Interviewer: How does a nanobody grip a site where helix, strands and loops mix aromatic side chains with polar groups that water already satisfies? The target is a Bacillales protein annotated as an amino acid transporter.

Its sequence is: MSFEQCQYVTSLMAKFNKTWFIAGGWAIDLFMEKETREHKDIEIAIYRKDQLNLKTYLRELDFRKVIKSEFHNWENEFLELPIHEIHATNKSNGDKIEVLLNESKDNDWEFRRDLRICSPLNSVWSYSETGIPYLNPEIVLLYKAKNTREKDHQDFITVKDHLDNKKRQWLKSALELHEPEHKWIQFLI

The starting nanobody is: QVQLVESGGGLVQAGGSLRLSCAASGRTFKKYLMAWFRQAPGKEREFVAAVLSAGFTFYADSVKGRFTISRDNAKNTVFLQMNSLKPEDTAVYYCAARDLRTFGLDVDAFSYWGQGTQVTVSS

Structure prediction before any mutation:
């Protein structure tokens, strides 16, 4: 059945009472309502302010924080920028979930790499036909614009004609601010 | 707006079974996580089971393996099959609906509630 990893994470997170959503390449596929390519990892996002709620909720998993591409134990400290990536591992089977810490301020989501780029909290994620929450594709693509890999470019090509005009213009404007030389800008009319 | 009406409660001997039904009014039934809660005398209302429109289910530990939640999206109906009933299952059972843009399974996540149906399990 399609979206099995997303369904697993949704079940795991069912009782978590703070905002969370699927991020990364799986969010693209949830927007497209089909698996467009293979994905090795599953990413979710939470807001930075809720990190300790998540740690308590998933206390049976092993948490590691990522600093300069290296894994470190996450003790009881509150993680601040530039730390934005946490890995949770199920000890019994080795399954991993990547957790991305997103920024929020005054009811807005903020792009951690460029604070000029923001959106209302309620406008950055959607839910699938089956109730799975996912980060909106224009925001996923903004993250992928830094060090764009071939698979990230394929995600853009897959999605670009499915974005409505508001989403295309949002992404174009964000790239003009943050990555003004990015090749995607010319395709966002 | 959603209106929820429960039925199927009653008196049953320990070890017995009951099936609860919840009829929902409204054309947007599929946009809700549907759940059962219960409240015993003198206790707080507690989560029992929930089901998403795609059929994903969630259970409280105290009922797992004994209770089964299901939904019929075509008939706007939610069911709770309760097997192997114990005296401690005695409570008023409530049907509830949560918007998909809300998170969690706590009482305050649910915006719509039925009137409740009494289940009494005698020893």
């Amino acid at each position: 059945m399609s979206f099995e990893q997303c369904q697993y994470v949704t079940s795991l997170m069912a009782k978590f009472n703070k905002t969370w959503f699927i991020a990364g390449g799986w969010a693209i596929d949830l927007f497209m309502e089909k698996e467009t390519r293979e994905h090795k990892d599953i990413e979710i996002a939470i807001y930075r302010k809720d990190q300790l709620n998540l740690k308590t909720y998933l206390r049976e998993l092993d948490f590691r924080k990522v600093i300069k591409s290296e894994f470190h134990n996450w003790e009881n400290e509150f993680l601040e920028l530039p730390i934005h990536e946490i890995h949770a591992t199920n000890k019994s089977n080795g399954d991993k979930i990547e957790v991305l810490l997103n920024e929020s301020k005054d009811n807005d989501w903020e792009f951690r790499r460029d604070l000029r780029i923001c959106s209302p909290l309620n406008s950055v994620w959607s839910y699938s036909e089956t109730g799975i929450p996912y980060l909106n594709p224009e925001i996923v693509l903004l993250y992928k614009a830094k060090n764009t890999r071939e698979k990230d470019h394929q995600d853009f090509i897959t999605v670009k004609d499915h974005l409505d005009n508001k989403k295309r213009q949002w992404l174009k404007s964000a790239l003009e601010l943050h990555e003004p030389e990015h090749k995607w800008i010319q395709f966002l009319i | 707006q959603v209106q929820l009406v429960e039925s199927g409660g009653g008196l049953v001997q320990a070890g017995g079974s009951l099936r609860l039904s919840c009829a929902a009014s409204g054309r947007t039934f599929k946009k809700y996580l549907m759940a059962w809660f219960r409240q015993a005398p003198g206790k707080e209302r507690e989560f029992v089971a929930a089901v998403l429109s795609a059929g994903f289910t969630f259970y409280a530990d105290s009922v797992k393996g004994r209770f089964t939640i299901s939904r019929d999206n075509a008939k706007n109906t939610v069911f709770l099959q309760m097997n192997s009933l114990k005296p401690e299952d005695t409570a008023v059972y409530y049907c509830a609906a949560r918007d998909l843009r809300t998170f969690g399974l706590d009482v305050d996540a649910f915006s719509y509630w039925g009137q409740g149906t009494q289940v009494t399990v005698s020893s």

Designer: It has to bury nonpolar surface while replacing the hydrogen bonds it takes from water. All structures and outcomes here are computed predictions, not measurements. Numbering runs sequentially along each chain, without an antibody scheme.

Interviewer: True or false: S53P with F56L, in the binder's CDR2, would boost affinity.

Designer: True, predicted affinity goes up, and this becomes the current lead. L56 keeps phenylalanine's contact with target Q7 and adds T10. P53 grazes target E129, as serine does, and also T130. Binder L100 gains target G131, and binder R101 gains a hydrogen bond to the target's W125 backbone. Leucine may fit the helix better, or proline may steady the loop, but neither is tested alone.

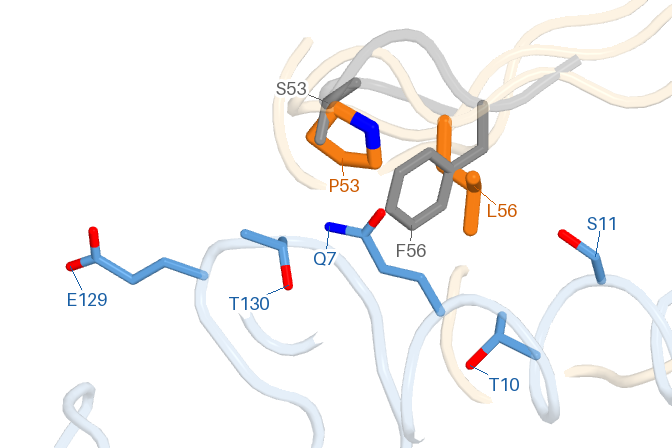
S53P and F56L near target Q7, T10, E129 and T130, with old side chains gray, new ones orange and target residues blue. Here and below, any dashes link polar atoms that lie close in one sampled model; the description keeps to bonds found in a majority of the models.

Interviewer: Does V107E undermine what the current lead does well?

Designer: No, it keeps pace in the prediction, but is not adopted. Neither valine nor glutamate makes steady target contact from this CDR3 position, which probably explains the tolerance.

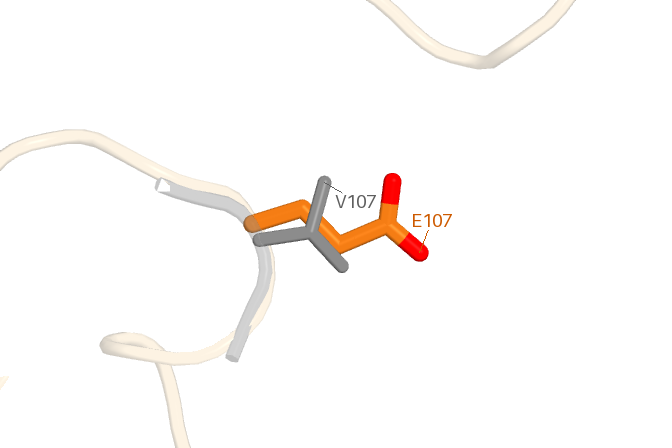
V107E, with no target residue close enough to draw.

Interviewer: Could F103W, in CDR3, give a tighter hold?

Designer: No, the modelled hold is far looser. F103 nestles among target N17, K18, T19, W20, W125 and P133. Tryptophan keeps those neighbours and hydrogen-bonds to T19, while binder D106 loses its bond to target N17. The contacts hardly explain so large a drop; perhaps the bigger ring strains the fit.

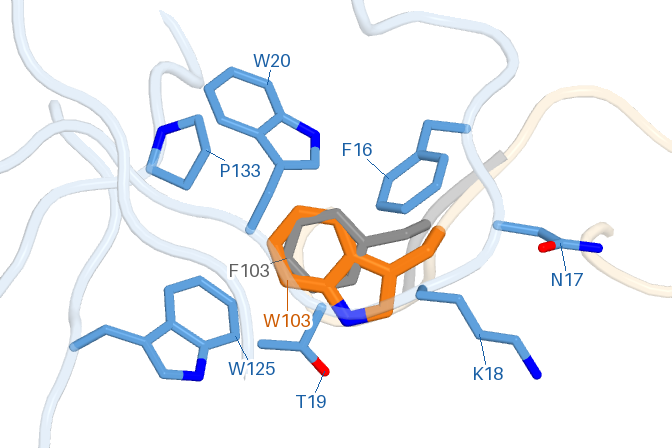
F103W among target F16 through W20, W125 and P133.

Interviewer: Verdict on L105S?

Designer: Detrimental, as modelled. This CDR3 leucine rests against target A14 and K15. Serine keeps K15 but trades the A14 packing for a hydrogen bond to its backbone, and binder R101 loses its bond to target W125. Nonpolar cover seems worth more here than a polar link.

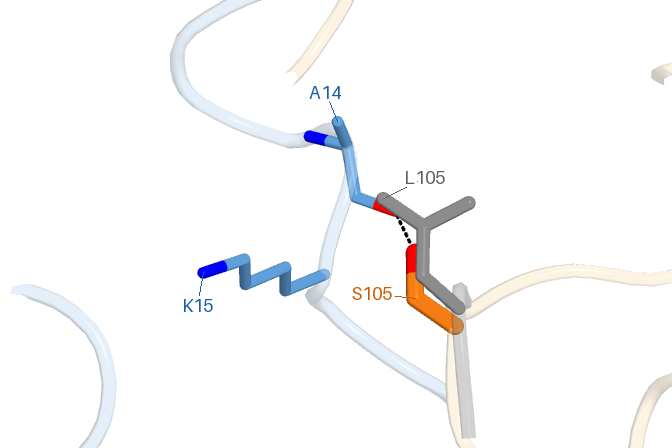
L105S beside target A14 and K15.

Interviewer: What is the expected outcome of F58G?

Designer: Probably greatly diminished binding. In CDR2, F58 lies across T10, S11 and A14 of the target helix. With glycine, the binder cannot be placed reliably. Removing the ring likely takes away a broad supporting surface and loosens the backbone.

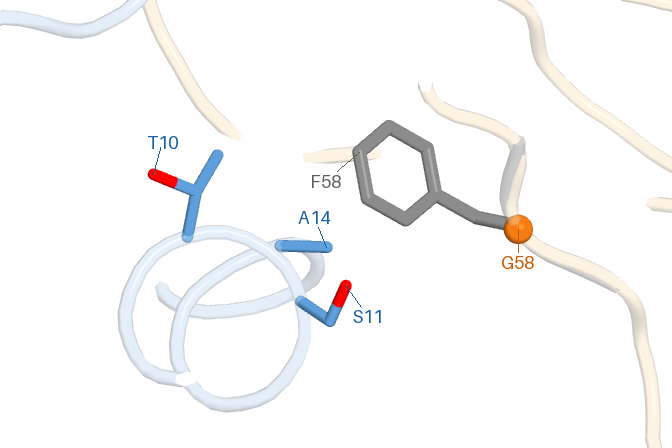
F58G laid onto the earlier pose, beside target T10, S11 and A14.

Interviewer: True or false: R101V would boost affinity.

Designer: False; predicted affinity goes down. This CDR3 arginine leans on target W125 and Y127 and hydrogen-bonds to the backbone of N122 and W125. Valine keeps the aromatic contacts, but its side chain cannot donate hydrogen bonds, which is the likely cost.

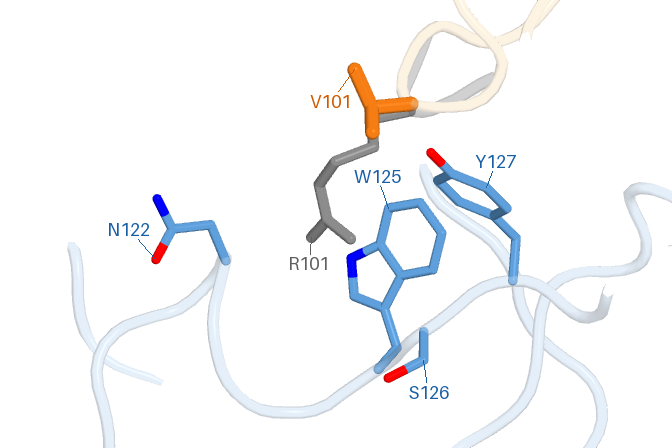
R101V near target N122, W125 and Y127.

Interviewer: Does L105P undermine the current lead?

Designer: Yes, it weakens predicted binding. Proline touches target K15 but gives up A14, and a new bond from the binder's Y59 backbone to K15 does not compensate. Serine also loses the A14 packing, suggesting that leucine's reach matters.

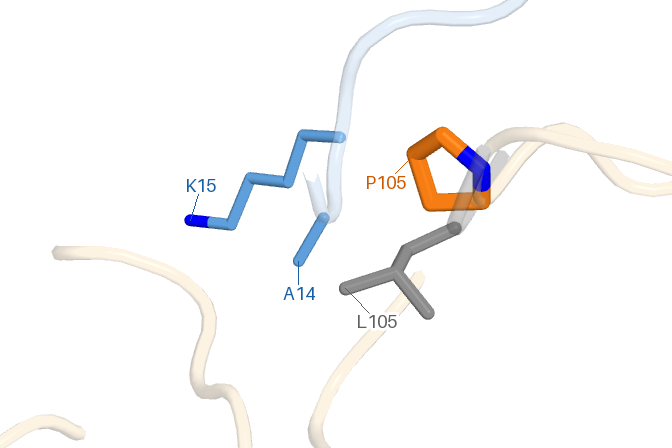
L105P beside target A14 and K15.

Interviewer: Could A54K with F103W tighten the hold?

Designer: No, the predicted hold is much looser. In CDR2, lysine adds target E129 to alanine's contact with T130. Tryptophan again bonds to target T19 and now reaches F21, while binder R101 loses its bond to target W125. Since F103W does badly alone, this round says little about lysine.

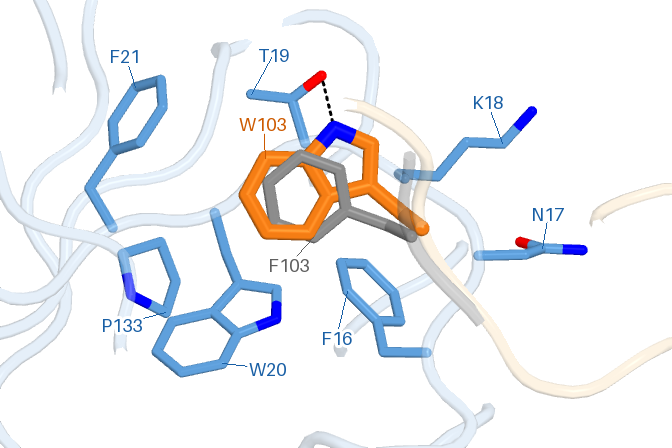
F103W among target F16 through F21 and P133.

Interviewer: Verdict on L100D with D106S, both in CDR3?

Designer: Strongly detrimental in the prediction. Aspartate keeps leucine's contact with target Y127 but loses G131, and serine drops the bond to target N17. Binder P53 and R98 gain contacts, yet L56 leaves the target helix and F58 loses target T10. Burying a charge against an aromatic ring may be costly, though either change could be responsible.

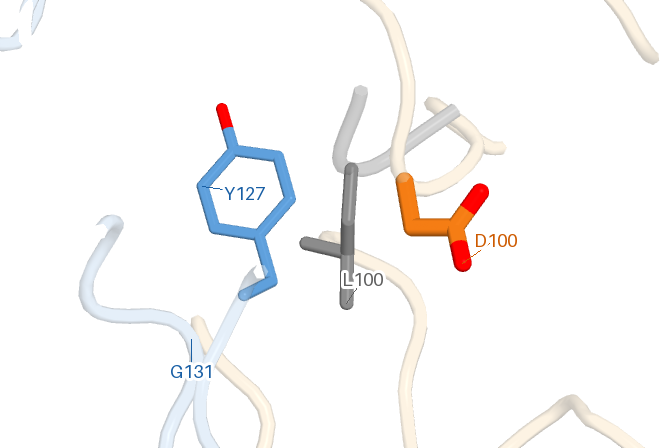
L100D near target Y127 and G131.

Interviewer: What is the expected outcome of A54G?

Designer: Probably improved binding, and it joins S53P and F56L in the current lead. Alanine's packing against target T130 gives way to a hydrogen bond between the two backbones. Binder L52 and P53 settle against target G131 and T130, respectively. Removing the methyl apparently lets CDR2 come closer, outweighing the loss of binder D106's bond to target N17.

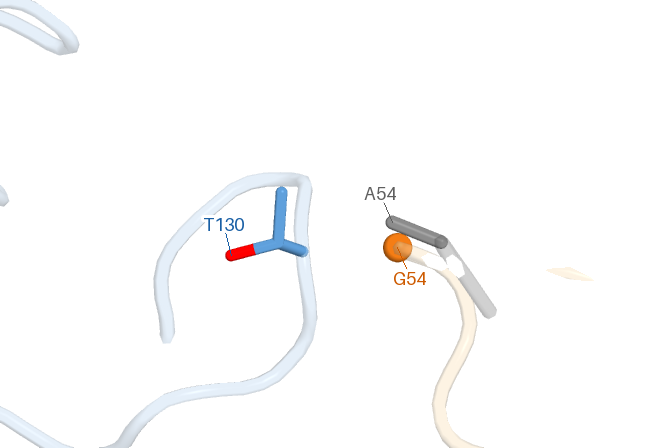
A54G beside target T130.

Interviewer: True or false: R101K would boost affinity.

Designer: False; computed affinity stays about level, so arginine remains. Lysine reproduces the bonds to the target's N122 and W125 backbone and the packing against W125 and Y127. Set beside valine, this suggests the position needs a long chain ending in a positively charged donor.

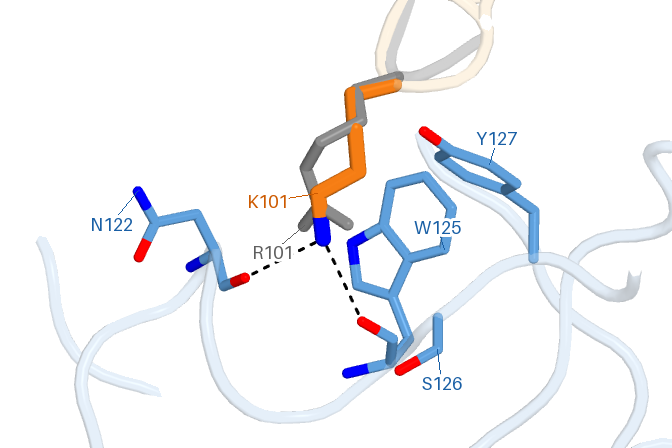
R101K near target N122, W125 and Y127.

Interviewer: Does L56E with G104R undermine the current lead?

Designer: Yes, severely, and the prediction yields no dependable complex. In the lead, L56 contacts target Q7 and T10, while G104 in CDR3 bonds backbone to backbone with target F16. Glutamate may resist burial, or arginine may obstruct that close approach; this round cannot separate them.

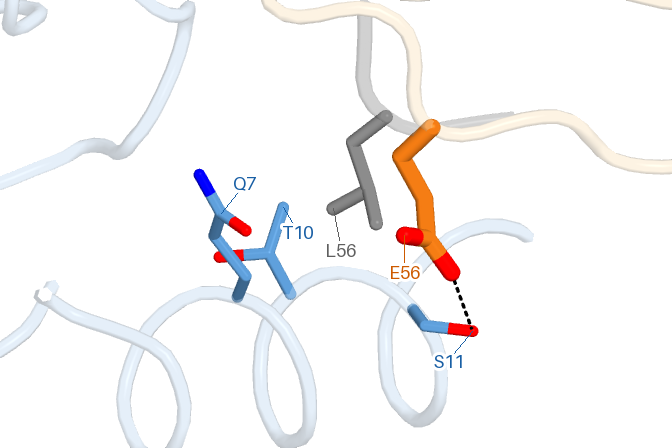
L56E near target Q7, T10 and S11.

Interviewer: Could P53S with F103H give a tighter hold?

Designer: No, a far looser one is predicted. Serine keeps proline's contact with target T130 and bonds to the backbone from E129 to G131. Histidine bonds to the target's W20 backbone but loses P133. More hydrogen bonds appear elsewhere, while binder L56, F58 and L100 each lose packing. The added bonds seem a poor substitute for nonpolar fit.

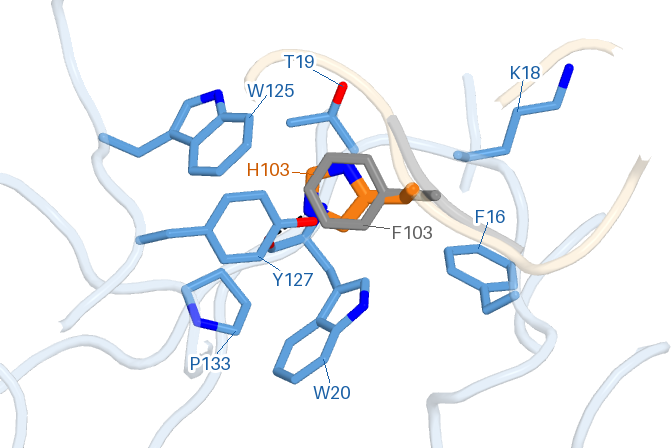
F103H near target K18, T19, W20, W125 and P133.

Interviewer: Verdict on K30Y with F103L?

Designer: Heavily detrimental, as computed. In CDR1, K30 only brushes target E129, and tyrosine finds no steady partner. L103 keeps target T19, W20 and W125 but loses N17, K18 and P133, although binder D106 regains its bond to N17. An underfilled pocket is plausible, but F103L is not isolated.

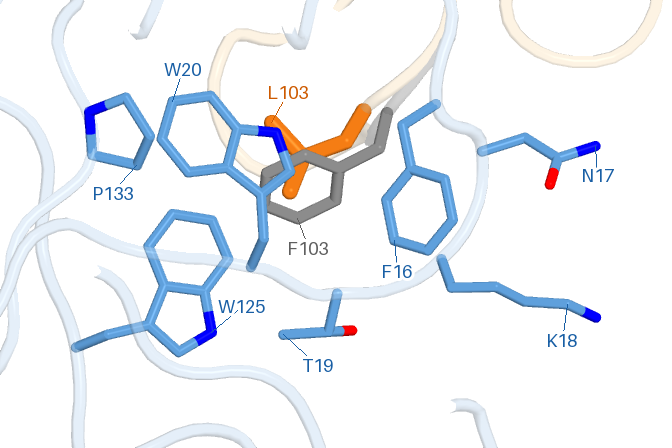
F103L among target F16 through W20, W125 and P133.

Interviewer: What is the expected outcome of G104S?

Designer: Probably much weaker binding, with no trustworthy placement of the binder. Glycine's backbone bond to target F16 may leave no room for a side chain, or require a bend that other residues adopt poorly. Either would also fit the round containing G104R.

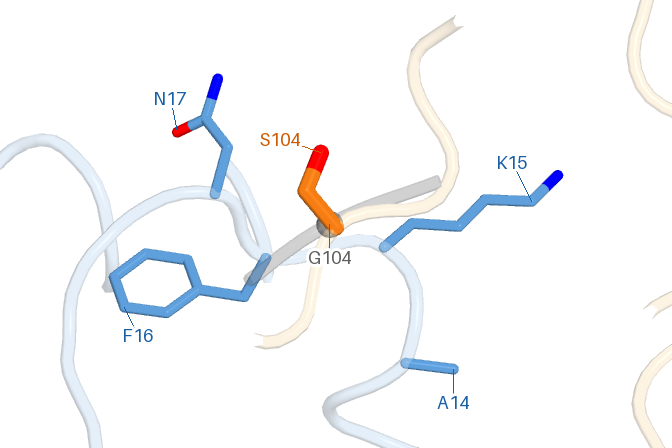
G104S laid onto the earlier pose, beside target A14 through N17.

Interviewer: True or false: F58L with F103S would boost affinity.

Designer: False; predicted affinity falls sharply. L58 keeps target S11 and A14 but loses T10. S103 touches only target N17 and K18, bonding to the latter's backbone and abandoning T19, W20, W125 and P133. Both changes remove aromatic surface, and both may contribute.

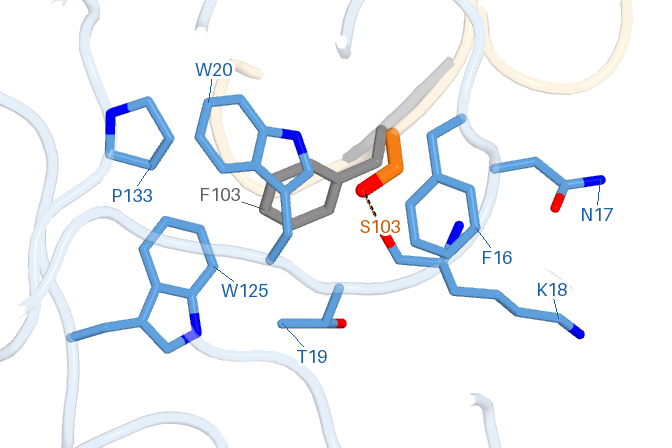
F103S among target F16 through W20, W125 and P133.

Interviewer: Does L100R with F103L undermine the current lead?

Designer: Yes, modelled binding is far weaker. Where L100 sits against target Y127 and G131, arginine merely skims W125 and Y127. L103 gains target Y127 but loses N17 and K18. Despite new hydrogen bonds elsewhere, binder L52 and R101 lose their packing, so the pair seems to unsettle the fit along the target strands.

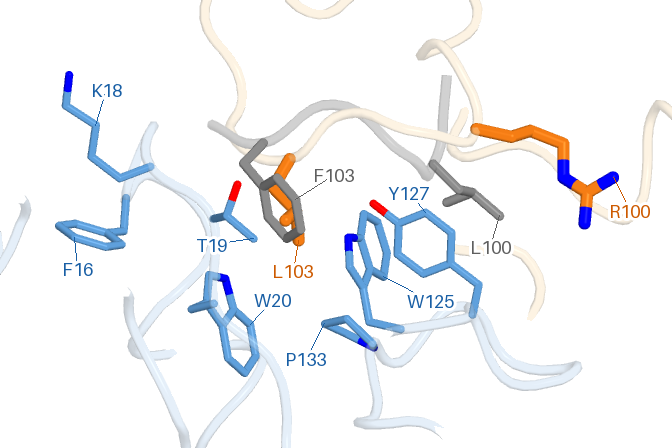
L100R and F103L near target W20, W125, Y127 and P133.

Interviewer: Which design comes out best overall?

Designer: The one carrying S53P, F56L and A54G. It is predicted to bind far better than the start, with a confidently modelled interface.

Its sequence is: QVQLVESGGGLVQAGGSLRLSCAASGRTFKKYLMAWFRQAPGKEREFVAAVLPGGLTFYADSVKGRFTISRDNAKNTVFLQMNSLKPEDTAVYYCAARDLRTFGLDVDAFSYWGQGTQVTVSS

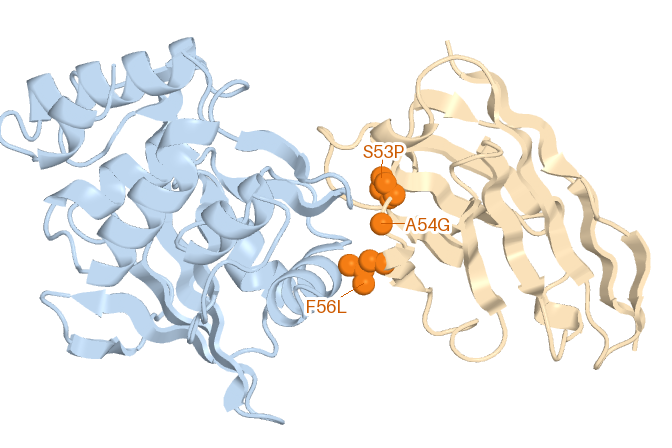
The final complex, target pale blue and binder pale orange, with S53P, A54G and F56L marked as orange spheres.

Interviewer: So what does this target want from a binder?

Designer: In CDR3, the predictions favor phenylalanine at 103, in the pocket lined by target W20, W125 and P133, followed by glycine at 104 against the target's F16 backbone. Binder position 101 suits arginine or lysine, reaching the backbone of target N122 and W125. Leucine at 105 covers target A14 and K15. Leucine also looks preferable at 100, against target Y127, though that evidence comes from paired changes.

In CDR2, they favor phenylalanine at 58 on the target helix, glycine at 54 against target T130, and proline at 53 together with leucine at 56. They disfavor resizing the ring at 103, stripping the ring from 58, adding a side chain at 104, and giving up close nonpolar packing for extra hydrogen bonds.